# Nanobody substitutions against a DUF493 domain-containing protein

A leucine ends the target chain, closing a strand that lies in the binding site alongside other strands, a helix and loops. The target is a DUF493 domain-containing protein from an Anaerolineaceae bacterium, and the binder is a nanobody, numbered sequentially along its chain. Nothing here is measured: all structures and effects on binding are computed.

Target sequence: MDEQSQPQLEFPLLFPLRIIGEEAEDFEEFVLEIVRRHVPDLLSENVVSRLSREQRYRSISVEFIAQNRAQVDNLCQELSQHKRIKMLL

Starting nanobody: QVQLQESGGGLVQPGGSLRLSCAASGSDLYNNYVGWYRQVPGKERELVATILPSGFATFADSARGRFTISRGNAKNTVYLQMNNLKPEDTAVYYCWSFDVVRRPTDTWGQGTQVTVSS

In silico complex, binder last:
């Protein structure tokens, strides 16, 4: 047996992702348009939108069955291209 | 019981560098979200950097371009490399983790002091 195994996420798995940016009326729609390009079967019940206590930031929390690491990496990379998106958790 | 222990804090001059370490015991961090928060007395904790289970990293605007975050697979450890430190980086730095598989448990370390002063 190879004793040199690397720790890895095993796919598929239910993957949570929180997307944070400045509050705007269209922020949720903006985020979900991107997410659905990578997760076309995203269910609306797996999306939670929360406004920060100071009402300056909005977080969009999504959960989806990620099929592989590339899906997660590609989604995060596309999200991070946008200046409106400040942090990913 | 999972426990996180931060280390690597200290006193440094402006423009200097520090490398913070977050070591886990009781469980590993490899498949967790891991983040670094900082707190100035009297203020709320501020998220500084995250590393996702996939290895993807994000940074607060105040840290972008100066800090990097990485995983040490063999040591069950996450590192925050802080370069070009400024007096406003002075704070207690906390490691935070969240296990995407076992949820909903998240864990905080006890903190390590970083002081940037001439």
């Amino acid at each position: 047996m190879d004793e040199q195994s690397q720790p890895q996420l095993e796919f598929p798995l239910l993957f949570p992702l929180r997307i944070i940016g400045e509050e705007a009326e269209d922020f949720e729609e903006f985020v979900l348009e991107i997410v659905r390009r990578h997760v076309p079967d995203l269910l609306s019940e797996n999306v939670v939108s929360r406004l920060s206590r100071e009402q300056r930031y909005r977080s969009i929390s999504v959960e989806f069955i990620a099929q592989n690491r590339a899906q997660v990496d590609n989604l995060c990379q596309e999200l991070s291209q946008h200046k409106r998106i400040k942090m990913l958790l | 019981q999972v426990q996180l222990q931060e280390s690597g804090g200290g006193l440094v001059q402006p423009g200097g560098s520090l490398r913070l370490s977050c070591a886990a015991s009781g469980s590993d961090l490899y498949n967790n979200y891991v983040g670094w928060y900082r707190q100035v007395p009297g203020k709320e904790r501020e998220l500084v950097a995250t590393i996702l289970p996939s290895g993807f990293a994000t940074f607060a605007d105040s840290a972008r371009g100066r800090f990097t975050i990485s995983r040490g697979n063999a040591k069950n450890t996450v590192y925050l490399q802080m370069n070009n430190l400024k007096p406003e980086d002075t704070a207690v730095y906390y490691c935070w983790s969240f296990d995407v598989v076992r949820r909903p448990t998240d864990t905080w370390g006890q903190g390590t002091q970083v002081t940037v002063s001439s």

Each candidate is built from, and compared with, the best design so far. Residues belong to the binder unless assigned to the target.

## Y30S and R103L

Y30 in CDR1 rests against target P7 and Q8. R103 in CDR3 touches target P16, hydrogen-bonds to the target L14 backbone and forms a salt bridge with target E63. The variant is predicted to bind far worse and is dropped. No reliable pose emerges. Leucine cannot make arginine's polar links, but neither substitution is isolated.

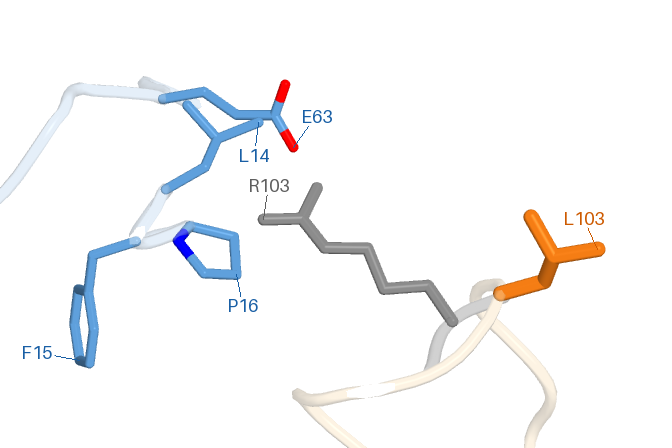
R103L overlaid on the earlier pose near target L14, P16 and E63, with the old side chain gray, the new one orange and target residues blue. Here and below, any dashes link polar atoms that lie close in one sampled model; the text follows the consensus of the predictions, so the two can differ.

## N31H and R103Y

N31 in CDR1 touches target L9, while R103 links target L14 and E63. Predicted binding is greatly diminished, and the pair is discarded. The complex cannot be modelled with confidence; losing arginine's charge may contribute, as may the bulkier histidine.

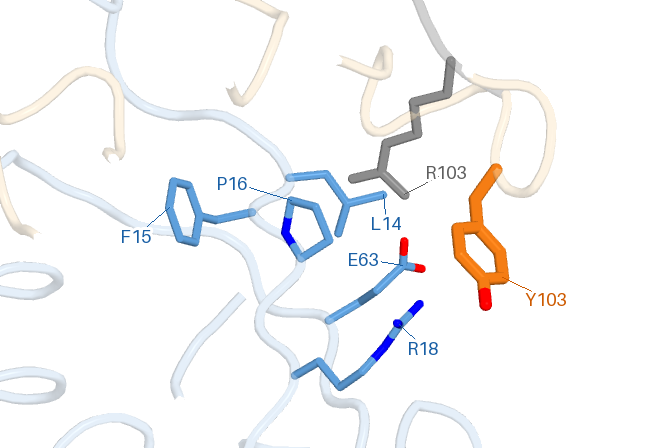
R103Y overlaid on the earlier pose near target L14, P16, R18 and E63.

## V100I

V100 in CDR3 touches only target P16. The variant's predicted binding is stronger, and it becomes the best design so far. Isoleucine also reaches target L9 and F15, so its extra carbon probably fills out a hydrophobic patch.

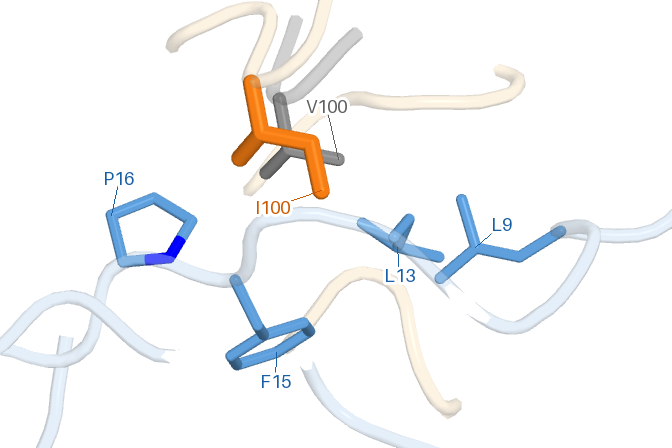
V100I with target L9, L13, F15 and P16.

## D28T and Y33H

In CDR1, D28 makes no lasting contact, whereas Y33 lies against target P16 and L89 and hydrogen-bonds to both backbones. This candidate ranks higher for predicted binding, and both substitutions are kept. H33 retains the bond to target P16 and touches target F15 and L89. E44 now meets target R53 and L52 meets target L89, while P53 leaves target F15. The smaller ring may allow closer seating, though D28T could also contribute.

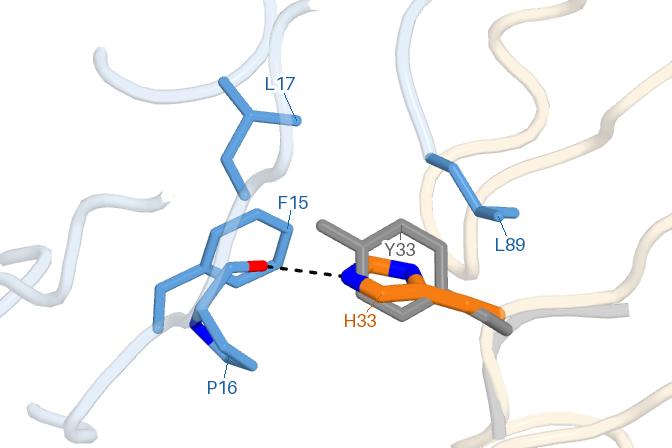
Y33H with target F15, P16, L17 and L89.

## R103K

R103 lies against target L14 and P16, bonding to the former's backbone and pairing with target E63. With lysine introduced, binding is expected to weaken, so arginine stays. K103 holds no persistent contact. Positive charge alone seems insufficient; arginine's longer reach and branched hydrogen-bonding group probably let it span both partners.

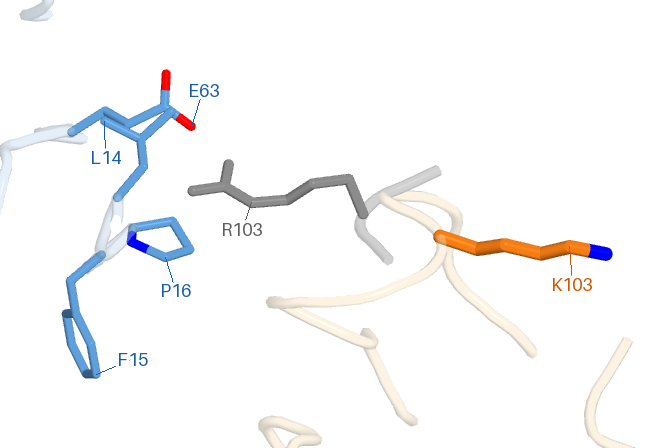
R103K with target L14, F15, P16 and E63.

## L52M and I100L

L52 in CDR2 touches target L89, and I100 covers target L9, L13, F15 and P16. The variant is predicted to bind far worse and is set aside. M52 lies against target L17, C76 and L88 instead, L100 misses target L13, and R103 loses its bond to target L14. Either altered shape could disturb the fit.

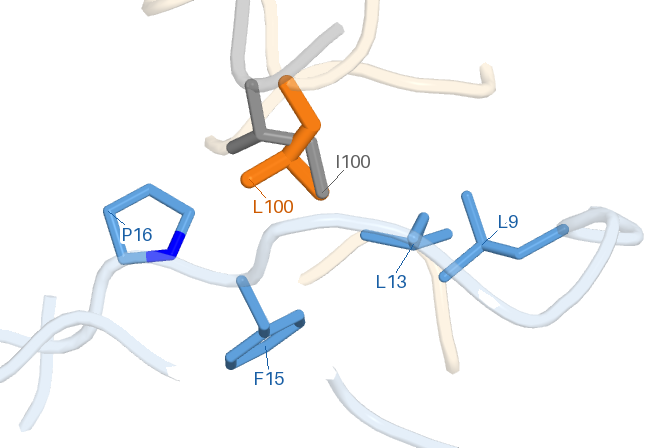
I100L with target L9, L13, F15 and P16.

## Y30S and P53A

Y30 now touches target P7, and P53 in CDR2 touches target L9. Predicted binding is enhanced, and both substitutions carry forward. S30 only grazes target P7 and Q8, A53 still meets target L9, and L52 gains target L88. Removing proline may let CDR2 settle, though the credit cannot be divided. Tyrosine at 30 appears dispensable, casting suspicion on R103L in the earlier pairing.

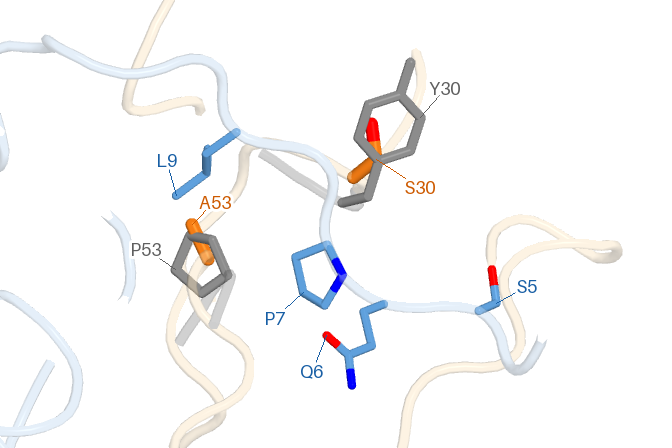
Y30S and P53A with target S5, Q6, P7 and L9.

## T50L

T50 in CDR2 hydrogen-bonds to the target L88 backbone and touches target L89. The variant's predicted binding is much weaker, and threonine remains. No dependable pose is found. Leucine lacks a hydroxyl and may crowd the target's terminal strand.

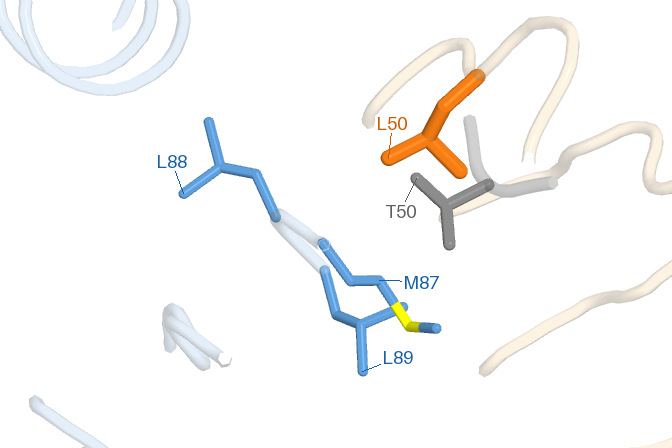
T50L with target M87, L88 and L89.

## H33Y and F56Y

H33 contacts target F15, P16 and L89, while F56 in CDR2 lies against target C76, Q77, S80 and L88. The candidate ranks far lower for predicted binding and is dropped. Its pose is too uncertain to interpret. Y33 is accommodated in the starting design, so the added hydroxyl at 56 is a suspect, but it is never tested alone.

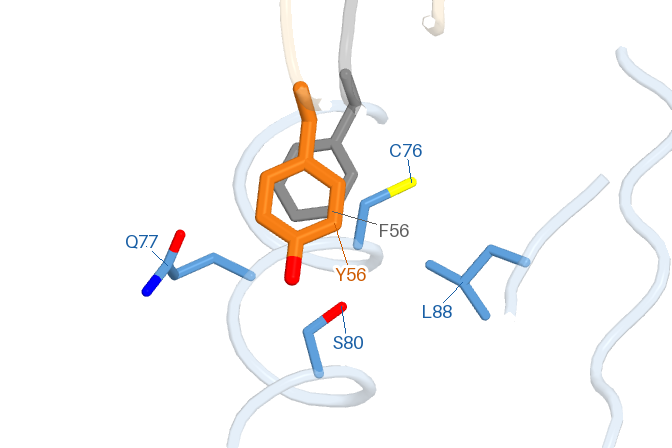
F56Y overlaid on the earlier pose near target C76, Q77, S80 and L88.

## N31T

N31 rests against target L9. With threonine here, binding is expected to stay about the same, and the substitution is not adopted. T31 keeps that contact, suggesting that either small polar side chain serves.

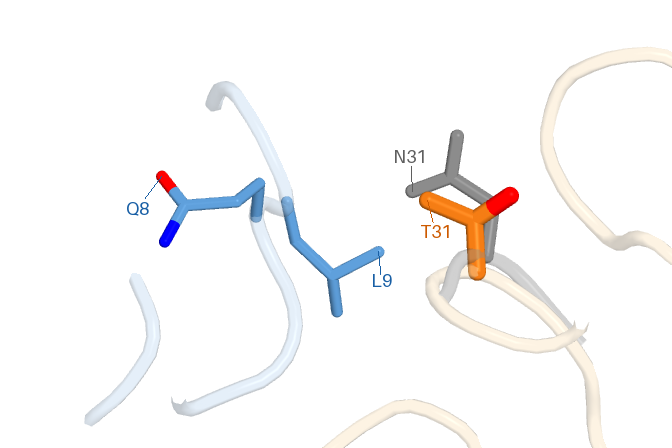
N31T with target Q8 and L9.

## I100V and R103Y

I100 spans the hydrophobic patch around target F15, and R103 links target L14 and E63. The variant is predicted to bind worse and is discarded. V100 touches only target P16, which F98 now also meets. Y103 rests against target E63 without either polar link. Both losses plausibly matter, consistent with the single substitutions at these positions.

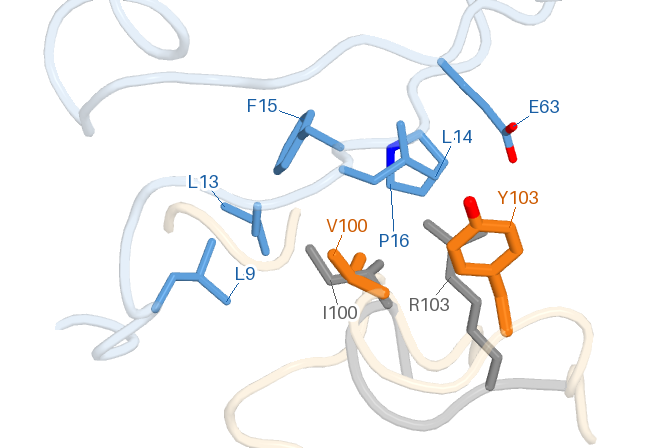
I100V and R103Y with target L9, L13, L14, F15, P16 and E63.

## V34I

V34 in CDR1 only brushes target L89. Predicted binding is preserved, and valine stays. I34 is equally marginal, which may explain the indifference. Elsewhere, L52 gains target L17 and E44 loses a salt bridge with target R53.

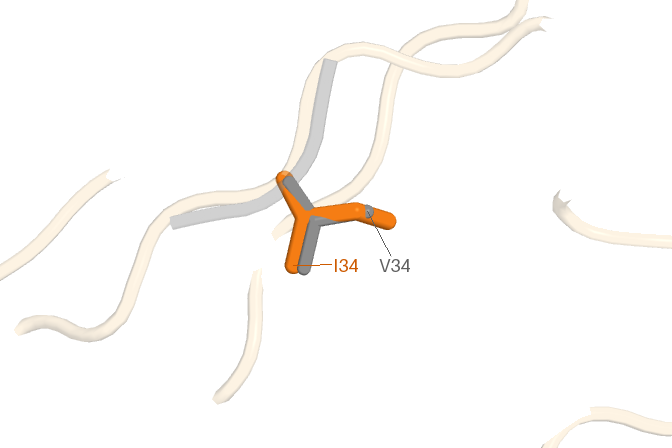
V34I, with no target residue close enough to draw.

## N31A and A53I

N31 and A53 both touch target L9. The variant's predicted binding is weaker, so neither substitution is kept. A31 loses regular contact. I53 reaches target L9 and F15, but I100 loses both, along with target L13. The two isoleucines may compete for one patch, although N31A could share the blame.

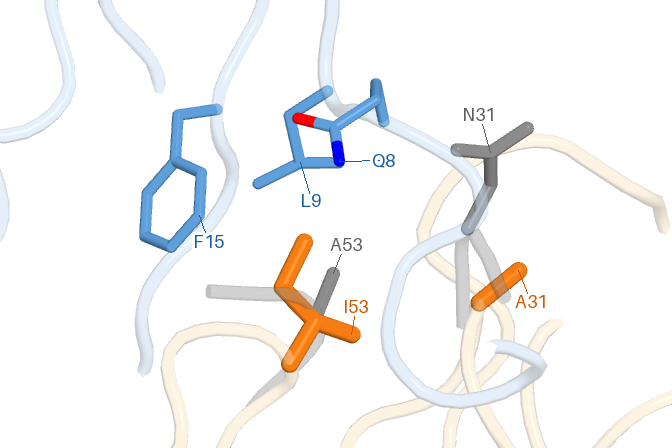
A53I and N31A with target Q8, L9 and F15.

## F59Y

F59 in CDR2 skims target K86 and M87. The candidate ranks about equally for predicted binding and is not retained. Y59 is similarly peripheral, so its hydroxyl probably adds little; L52 gains contact with target L17.

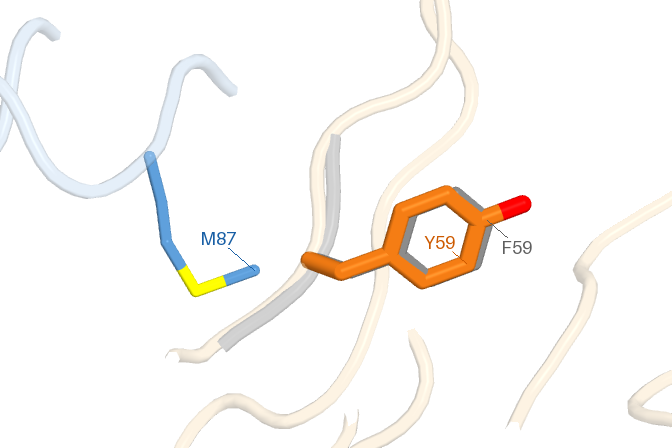
F59Y with target M87.

## S54T and T58N

In CDR2, the S54 backbone hydrogen-bonds to target R69, while T58 touches target L88 and bonds to its backbone. With both replaced, binding is expected to change little, and the originals stay. Both hydrogen bonds survive. T54 adds contact with target F15 and V72, but L52 and F56 lose target L88, so gains and losses may cancel.

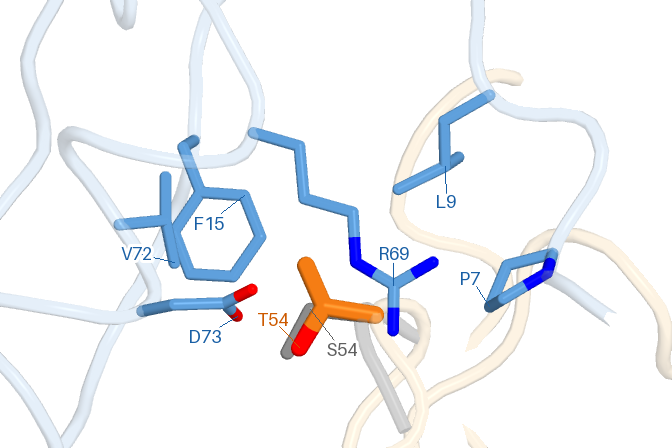
S54T with target L9, F15, R69, V72 and D73.

## T50M

T50 bonds to the target L88 backbone beside target L89. The variant is predicted to bind far worse and is dropped. M50 still touches target L89 but lacks the hydrogen bond; W96 loses target L89, while S54 gains target F15. As with leucine, a larger nonpolar side chain seems a poor replacement for the compact hydroxyl-bearing one.

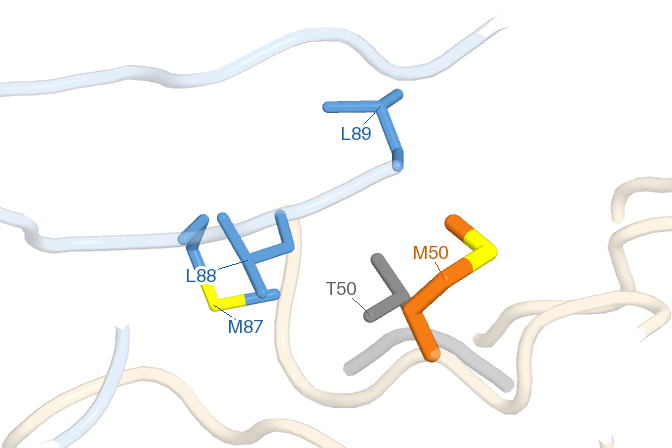
T50M with target M87, L88 and L89.

## The resulting design and what the target favors

The best design overall carries D28T, Y30S, Y33H, P53A and V100I. It ranks far above the start for predicted binding, with a confidently modelled interface.

Final nanobody: QVQLQESGGGLVQPGGSLRLSCAASGSTLSNNHVGWYRQVPGKERELVATILASGFATFADSARGRFTISRGNAKNTVYLQMNNLKPEDTAVYYCWSFDIVRRPTDTWGQGTQVTVSS

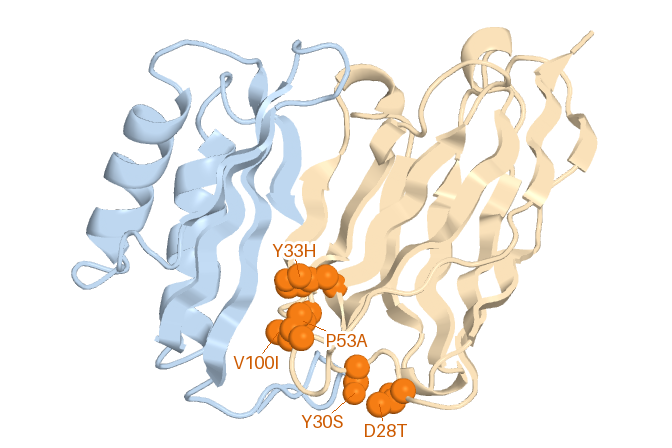
The whole final complex, with the target pale blue, the binder pale orange and side chains that differ from the start as orange spheres.

The predictions favor closely fitted hydrophobic contacts alongside hydrogen bonds to the target's strand backbones. Isoleucine suits position 100, covering target L9, L13, F15 and P16. Threonine suits 50, bonding to target L88, and arginine suits 103, bridging target L14 and E63. Histidine at 33, bonded to target P16, and small residues at 30 and 53 are favored, though only as parts of paired substitutions.

L47, L52 and W96 surround the terminal target L89, F56 lies against the target helix, and E44 and D61 pair with target R53 and K86. Conservative changes at 31, 34 and 59, and at 54 and 58 together, look neutral. The predictions argue against larger nonpolar residues at 50, replacing arginine at 103 even with lysine, and shrinking 100 to valine. More tentatively, they disfavor methionine at 52, leucine at 100, bulk at 53 and tyrosine at 56.